The starting design was a 117-residue nanobody, modelled against a largely helical patch of an archaeal 5'-deoxynucleotidase.

Target sequence: MPLLTNSYFIMREIAKFIYEVGSLKEIARSGWWLAGIKYPESVAEHSFRVIVIGYILAKLENVDLERVLGMCMLQDLCESRITDLNKVAQRYIDAKTVESKAFKELVKDLPEILKKEFLELFKEYSEQKSSEAILARDADLLENAFQAVEYLERGYKDAEDWITNIGKLLKSDSAKEIYNALLRVKPNEWWKGLKKIER

Starting binder: QVQLQESGGGLVQAGGSLRLSCAASGSISSIVQLGWYRQAPGKQRELVAVINVVNIKYADSVKGRFTISRDNAKNTVYLQMDSLRPEDTAVYYCNAFDLRNRQADYWGQGTQVTVSS

Predicted complex (target, then binder):
Amino acid sequence: MPLLTNSYFIMREIAKFIYEVGSLKEIARSGWWLAGIKYPESVAEHSFRVIVIGYILAKLENVDLERVLGMCMLQDLCESRITDLNKVAQRYIDAKTVESKAFKELVKDLPEILKKEFLELFKEYSEQKSSEAILARDADLLENAFQAVEYLERGYKDAEDWITNIGKLLKSDSAKEIYNALLRVKPNEWWKGLKKIER
Amino acid sequence: QVQLQESGGGLVQAGGSLRLSCAASGSISSIVQLGWYRQAPGKQRELVAVINVVNIKYADSVKGRFTISRDNAKNTVYLQMDSLRPEDTAVYYCNAFDLRNRQADYWGQGTQVTVSS
Repeated sequence: MPLLTNSYFIMREIAKFIYEVGSLKEIARSGWWLAGIKYPESVAEHSFRVIVIGYILAKLENVDLERVLGMCMLQDLCESRITDLNKVAQRYIDAKTVESKAFKELVKDLPEILKKEFLELFKEYSEQKSSEAILARDADLLENAFQAVEYLERGYKDAEDWITNIGKLLKSDSAKEIYNALLRVKPNEWWKGLKKIER
Repeated sequence: QVQLQESGGGLVQAGGSLRLSCAASGSISSIVQLGWYRQAPGKQRELVAVINVVNIKYADSVKGRFTISRDNAKNTVYLQMDSLRPEDTAVYYCNAFDLRNRQADYWGQGTQVTVSS
């Protein structure tokens, strides 16, 4: 029964990986602490909206959707091991080096097909040369900008620095157009009026 | 409170040039977009050009003839108007959008531009 035994060990490593990814539900987006937000969004919550925005950007820019979504999914997974390092922490920690090391260890025991693909996507994202990698980063930046507007509307005035700084970093035309829209659209606009049921 | 002061309007012959300036003052730290609008007699106010941290946009009617620019150190926006036409005649208004007051834009008092044939 060596094939069944080998398959069992492979599935154990996949299960351990999935449990580790689940820990991102408990990792805070620590940059928001600098704005006085005690219980900010988690890395998992951030990553979900990044994937949604990445899908939209990939369709608007007519690029490889699977690669964009793959990079959006993978970009913060290493934070299960190193946490979300905000800009203040990064003054004292070489984030790129520790992220690369943590990601390699995170995927090392996955089946070779998955390990290889995840490492290739991580490298493509880190290099920021392909259209898909640029869009995945724009999706991450846009998610931060939407979250910053939501916090600003709740009275966290320092969140405006996120909004302004992110605008300067966006690269794709589609991301810039969405950014222009987020400046004007109010976070609650989508549901105002939907509570009324016409009979 | 944000105050916007336009200058540089006037009378010019068709084919000529003018440069409008708008200086922003007051509580300006959260202004993220500046622009120019115009209103001809009997018409609605229309966009001419806007500039923010991500891009510049122009109305189709002025593309290639007008150039918007911003001096962040002076908190001033400029509109260089070249190859002016009689249909460019209007009151030109400076406009600012503030992240902390997202309910309404700020407007200058306007400056008259008149292009004679």

All structures and effects came from comparing computed models, not from measurement. Numbering is sequential along each chain, not by an antibody scheme, and every residue numbered above 117 belongs to the target.

The binder's CDR2 laid Val53 and Val54 over target Gly167 and Tyr179, hydrogen-bonded to Asn180 through Asn52 and Asn55, and paired Lys57 with Glu177. Val32 of CDR1 and Phe97 of CDR3 covered Leu183. CDR3 also formed salt bridges from Arg100 to Glu160, Arg102 to Glu153, and Asp105 to Arg184. Each step started from the best design so far, called the parent.

## Step 1: Ser29 and Leu99

Lysine went in place of Ser29, which grazed target Glu160, and tyrosine in place of Leu99, which lay against Glu160 and Ile163. The changes seemed to hurt predicted binding, and the parent stayed. The variant could not be placed reliably, so its contacts offered no explanation.

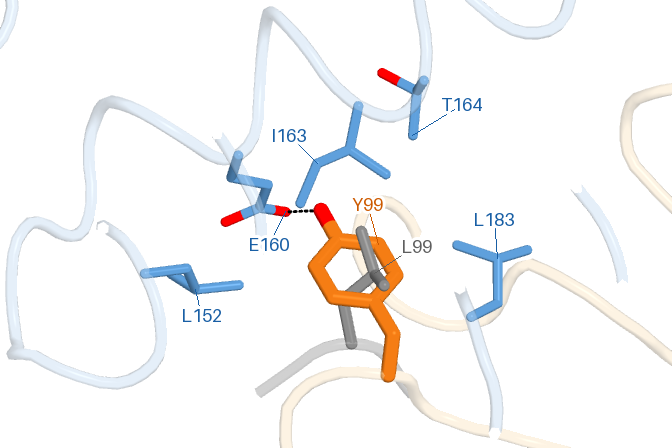
Tyrosine in place of Leu99 near target Glu160 and Ile163, with the old side chain gray, the new orange and target residues blue. In every panel, a dashed line is a polar contact in that particular model; only those that persist from model to model count as bonds in the text.

## Step 2: Val53 and Phe97

Proline went in place of Val53, which touched target Gly167, Lys168 and Tyr179, and leucine in place of Phe97, which covered Leu183 and Arg184. The predicted outcome was a gain of affinity, and this became the parent.

Pro53 rested on Thr164 and Gly167, Leu97 kept its predecessor's partners, and binder Arg100 shifted its packing from Glu160 to the like-charged Lys157. Glycine leaves a helix surface exposed, which may suit a compact proline ring, but neither change was tested alone.

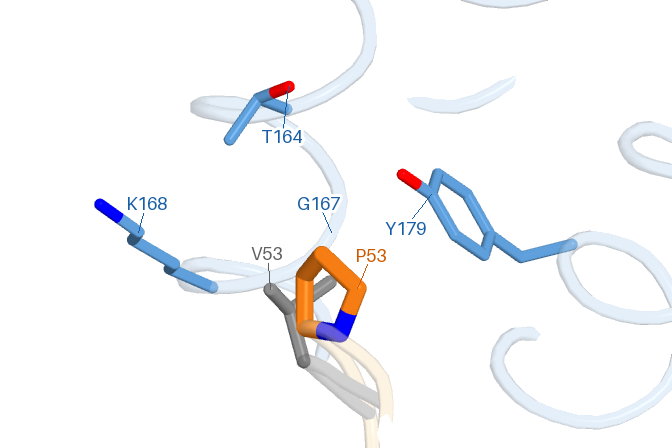
Proline in place of Val53, near target Thr164 and Gly167.

## Step 3: Pro53 and Leu99

Phenylalanine went in place of Pro53, on target Thr164 and Gly167, and threonine in place of Leu99, on Glu160 and Ile163. Compared with the parent, this binder showed a large predicted loss of affinity and was dropped. No dependable pose emerged. Crowding at 53 or lost hydrophobic packing at 99 could have been responsible.

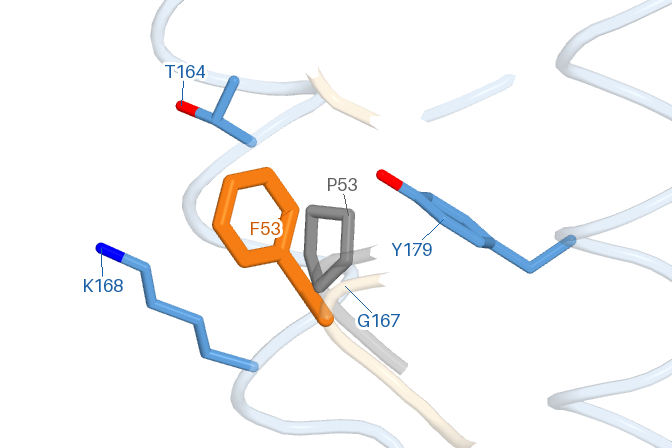
Phenylalanine in place of Pro53, near target Gly167 and Tyr179.

## Step 4: Gln33 and Val54

Glutamate went in place of Gln33, which skimmed target Leu183 and Arg184, and alanine in place of Val54, which met Gly167, Lys176 and Tyr179. The takeaway: predicted binding improved, and both changes were kept.

Glu33 formed a salt bridge with Arg184, while Ala54 kept valine's contacts with less bulk. Binder Asn55 also reached Lys176, and Arg102 bonded to the Leu182 backbone. The new charge pair was a plausible contributor, though a closer CDR2 fit may also have mattered.

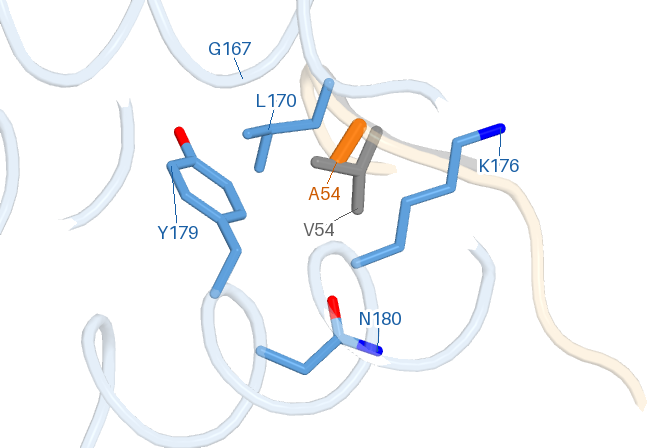
Alanine in place of Val54, near target Gly167, Lys176 and Tyr179.

## Step 5: Ser29, Ala54, Leu97 and Arg102

This step put aspartate in place of Ser29, near target Glu160; serine in place of Ala54, on Gly167, Lys176 and Tyr179; and threonine in place of Leu97, on Leu183 and Arg184. Tyrosine went in place of Arg102, which held Glu153 and the backbone of Leu182, Leu183 and Val185. The changes seemed to hurt predicted binding greatly and were discarded.

Asp29 found no lasting partner, while Ser54 hydrogen-bonded to the Gly167 backbone and Thr97 to Arg184. Tyr102 leaned on Val149 and Leu183. These contacts probably could not repay the loss of arginine's salt bridge and backbone bonds.

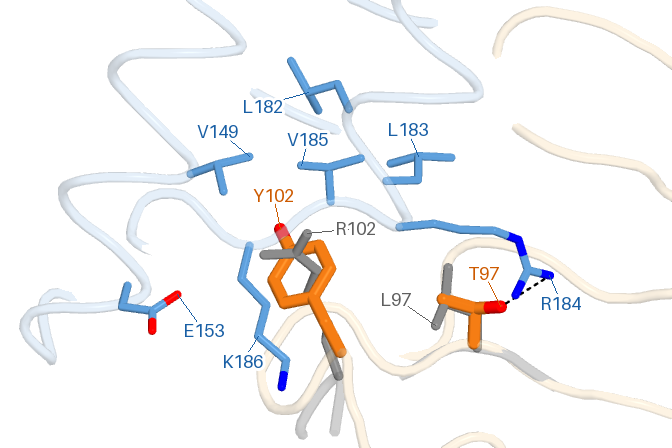
Tyrosine in place of Arg102 and threonine in place of Leu97, near target Glu153, Leu183 and Arg184.

## Step 6: Ser29 and Glu33

Lysine went in place of Ser29, at the edge of target Glu160, and asparagine in place of Glu33, a partner of Arg184. The predicted outcome was a loss of affinity, so the parent stood. Lys29 only brushed Glu160, and neutral Asn33 touched Leu183 without the salt bridge, whose loss was the likelier cause.

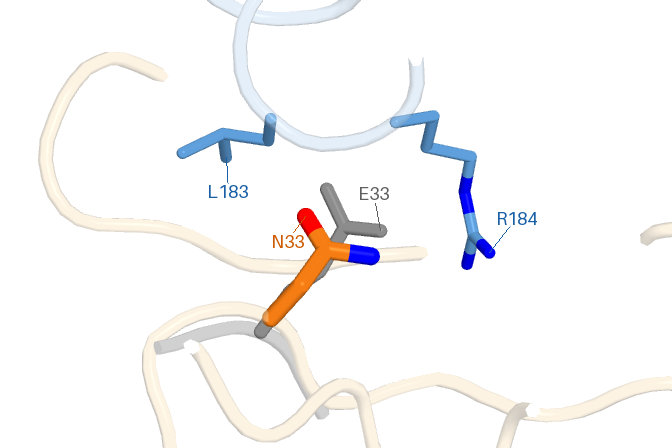
Asparagine in place of Glu33, near target Leu183 and Arg184.

## Step 7: Asn55, Asn95, Arg102 and Asp105

Tyrosines went in place of Asn55, which met target Lys176 and Asn180, and Arg102, which held Glu153 and the backbone around Leu183. Serines went in place of Asn95, which grazed Arg184, and Asp105, which paired with it. Against the parent, this binder showed a large predicted loss of affinity and was set aside.

Tyr55 gained a hydrogen bond to Glu177, but Tyr102 scarcely reached the target, neither serine held a contact, and binder Leu97 left Arg184. Giving up salt bridges to both Glu153 and Arg184 probably outweighed the new bond.

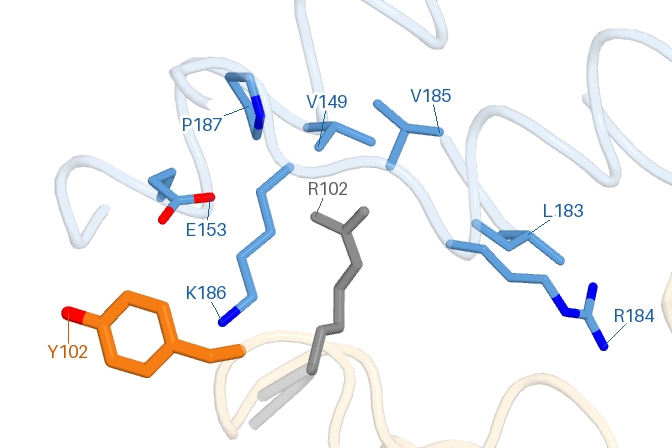
Tyrosine in place of Arg102, near target Glu153 and Lys186.

## Step 8: Ile28 and Gln103

Leucine went in place of Ile28, which had no lasting contact, and arginine in place of Gln103, which brushed target Lys186. Predicted binding held about steady, and the parent remained.

Leu28 stayed uninvolved. Arg103 lay against Val149 and Leu152, paired with Glu153 and bonded to the backbone of Leu182, Leu183 and Val185, close to positive Lys186. Binder Arg102, however, lost Glu153 and Leu182. One arginine had apparently taken over the other's job.

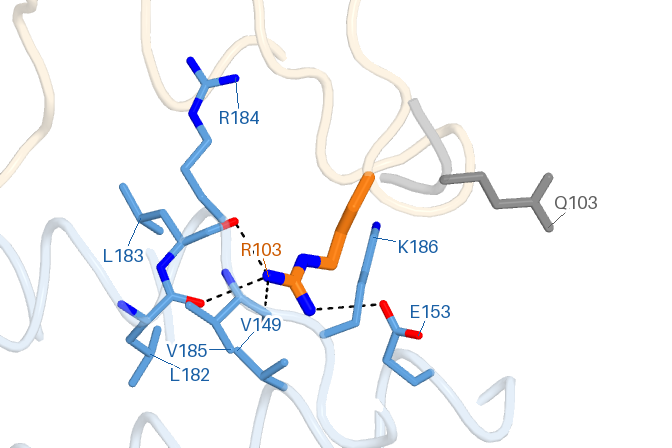
Arginine in place of Gln103 near target Glu153 and Val185, with the old binder laid onto the new pose.

## Step 9: Leu34, Asn101, Arg102 and Gln103

Isoleucine went in place of Leu34 and glycine in place of Asn101, neither a steady contact. Asparagine went in place of Arg102, the partner of target Glu153, and arginine in place of Gln103, beside Lys186. The changes seemed to help predicted binding, giving a new parent.

Arg103 took Val149, Glu153 and the backbone of Leu182, Leu183 and Val185, while Asn102 made a backbone hydrogen bond to Lys186. New packing joined binder Glu33 to Leu183, Asn52 to Tyr179 and Leu99 to Leu152, and Arg100 left Lys157. Ile34 and Gly101 made no steady contact but may have helped the loops settle. No single change could be credited.

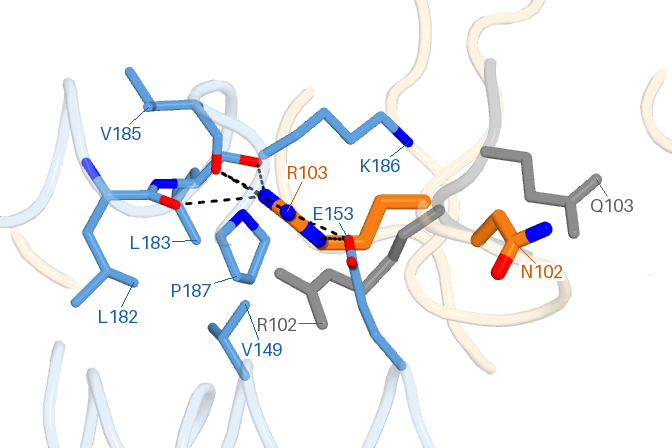
Arginine in place of Gln103 and asparagine in place of Arg102 near target Glu153 and Lys186, with the old binder laid onto the new pose.

## Step 10: Asp98 and Ala104

Proline went in place of Asp98 and lysine in place of Ala104, neither of which engaged the target. The predicted outcome was essentially unchanged affinity, and the parent was retained. The new residues also lacked partners, which probably explained the tolerance. Binder Asn52 lost its packing against Tyr179, and Arg103 moved clear of Lys186.

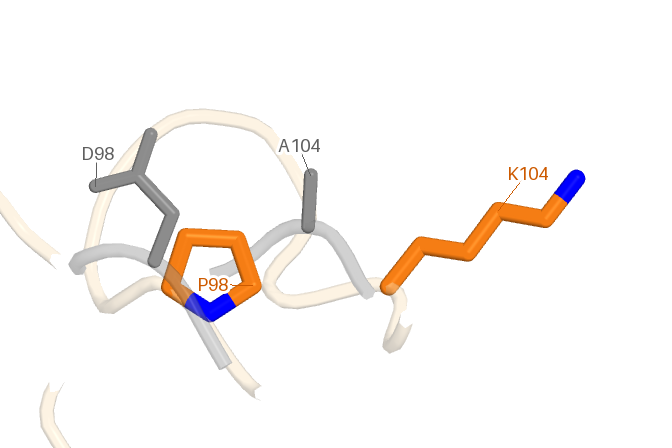
Proline in place of Asp98 and lysine in place of Ala104, with no target residue close enough to draw.

## Step 11: Ile31 and Asp98

Phenylalanine went in place of Ile31 and proline in place of Asp98, both without steady target partners. Relative to the parent, this binder showed a predicted loss of affinity and was dropped. Neither new residue engaged the target, and the shifts elsewhere matched step 10, so contacts did not explain the loss. The comparison hinted at an indirect effect of Phe31.

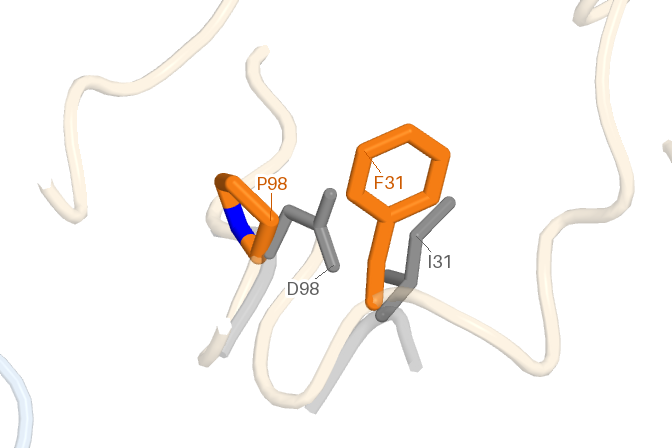
Phenylalanine in place of Ile31 and proline in place of Asp98, with no target residue within drawing range.

## Step 12: Asn52, Lys57, Leu97 and Arg103

Aspartate went in place of Asn52, which met target Tyr179, Asn180 and Leu183, and phenylalanine in place of Leu97, on Leu183 and Arg184. Tyrosines went in place of Lys57 and Arg103, the partners of Glu177 and Glu153 respectively. The takeaway: predicted binding deteriorated sharply, and the parent stayed. The pose was too uncertain to read, but losing the arginine was a reasonable suspect, as in steps 5 and 7.

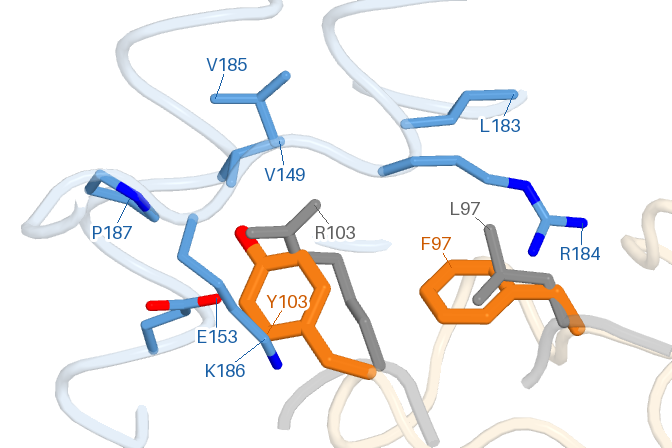
Tyrosine in place of Arg103 and phenylalanine in place of Leu97 near target Glu153 and Arg184, with the variant laid onto the parent's pose.

## Step 13: Ser30, Pro53, Asn55 and Lys57

Isoleucine went in place of Ser30, which grazed target Glu160, and asparagine in place of Pro53, on Thr164 and Gly167. Valines went in place of Asn55, which met Lys176 and Asn180, and Lys57, which paired with Glu177. The changes seemed to hurt predicted binding severely and were not kept.

Ile30 and Val57 hardly reached the target. Asn53 bonded to the Thr164 backbone and touched Gly167 and Lys168, while Val55 met Asn180 without a hydrogen bond. Losing that bond, proline's rigidity or the salt bridge could have loosened CDR2.

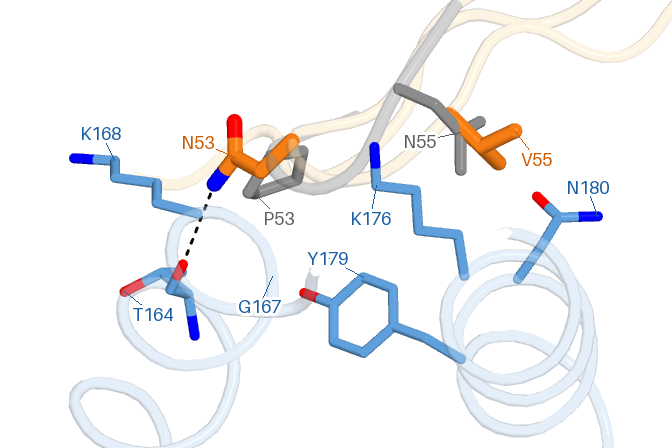
Asparagine in place of Pro53 and valine in place of Asn55, near target Thr164, Gly167 and Asn180.

## Step 14: Asn102 and Asp105

Arginine went in place of Asn102, whose backbone bonded to target Lys186, and glutamate in place of Asp105, paired with Arg184. The predicted outcome was about the same affinity, so the parent stood. Arg102 lay against Glu153 and bonded to its backbone, and Glu105 preserved the salt bridge. Charge seemed to matter more than length at 105.

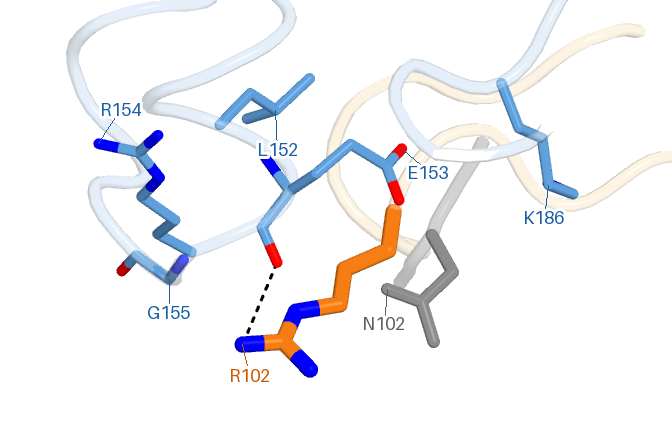
Arginine in place of Asn102, near target Glu153 and Lys186.

## Step 15: Ser30 and Lys57

Alanine went in place of Ser30, which skimmed target Glu160, and valine in place of Lys57, the partner of Glu177. This binder showed about the same predicted affinity as the parent, which was retained. Ala30 still skimmed Glu160, and Val57 merely brushed Asn180. The salt bridge thus appeared dispensable, pointing to the other changes as the trouble in step 13.

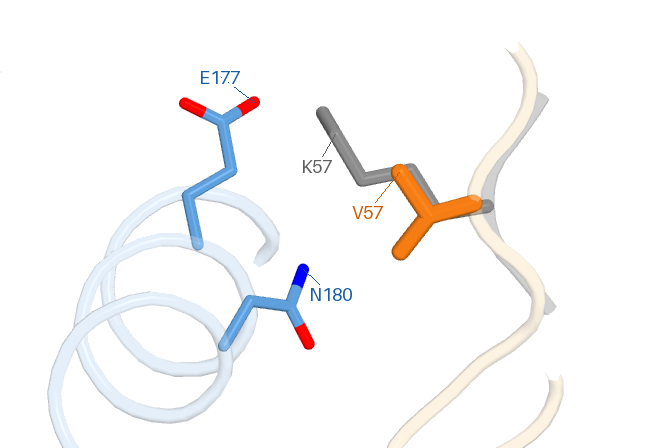
Valine in place of Lys57, near target Glu177 and Asn180.

## What the predictions favored

The best design came from step 9 and was predicted to bind far better than the start. It carried Glu33, Ile34, Pro53, Ala54, Leu97, Gly101, Asn102 and Arg103.

Final binder: QVQLQESGGGLVQAGGSLRLSCAASGSISSIVEIGWYRQAPGKQRELVAVINPANIKYADSVKGRFTISRDNAKNTVYLQMDSLRPEDTAVYYCNALDLRGNRADYWGQGTQVTVSS

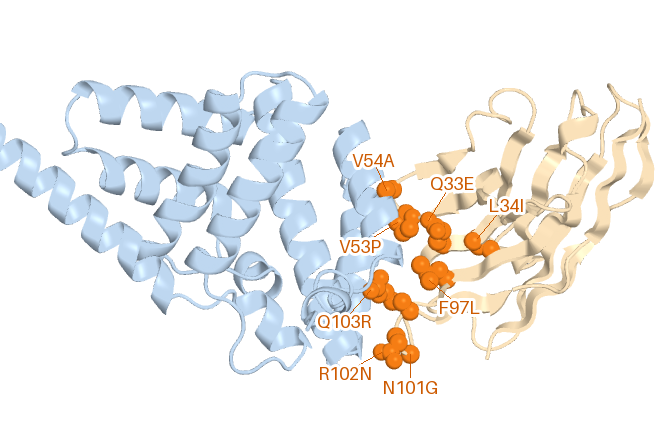
The final complex, with the target pale blue, the binder pale orange and side chains that differ from the start as orange spheres.

The predictions favored a CDR3 arginine, at 103 or 102, whose charged tip could pair with target Glu153 while donating hydrogen bonds to the backbone at a helix end. They also favored acidic side chains at 33 and 105 facing Arg184, and nonpolar ones at 32, 97 and 99 covering Leu183, Ile163 and Leu152. In CDR2 they favored compact residues at 53 and 54 over Gly167, with asparagines at 52 and 55 bonding to Asn180.

The change most consistently disfavored was tyrosine in place of the anchoring arginine. Variants that removed the acids or replaced Pro53, Asn55 or Leu99 also fared worse, whereas positions 28, 30, 57 and 104 appeared more forgiving. Because every step combined changes, these preferences remained inferences about individual residues.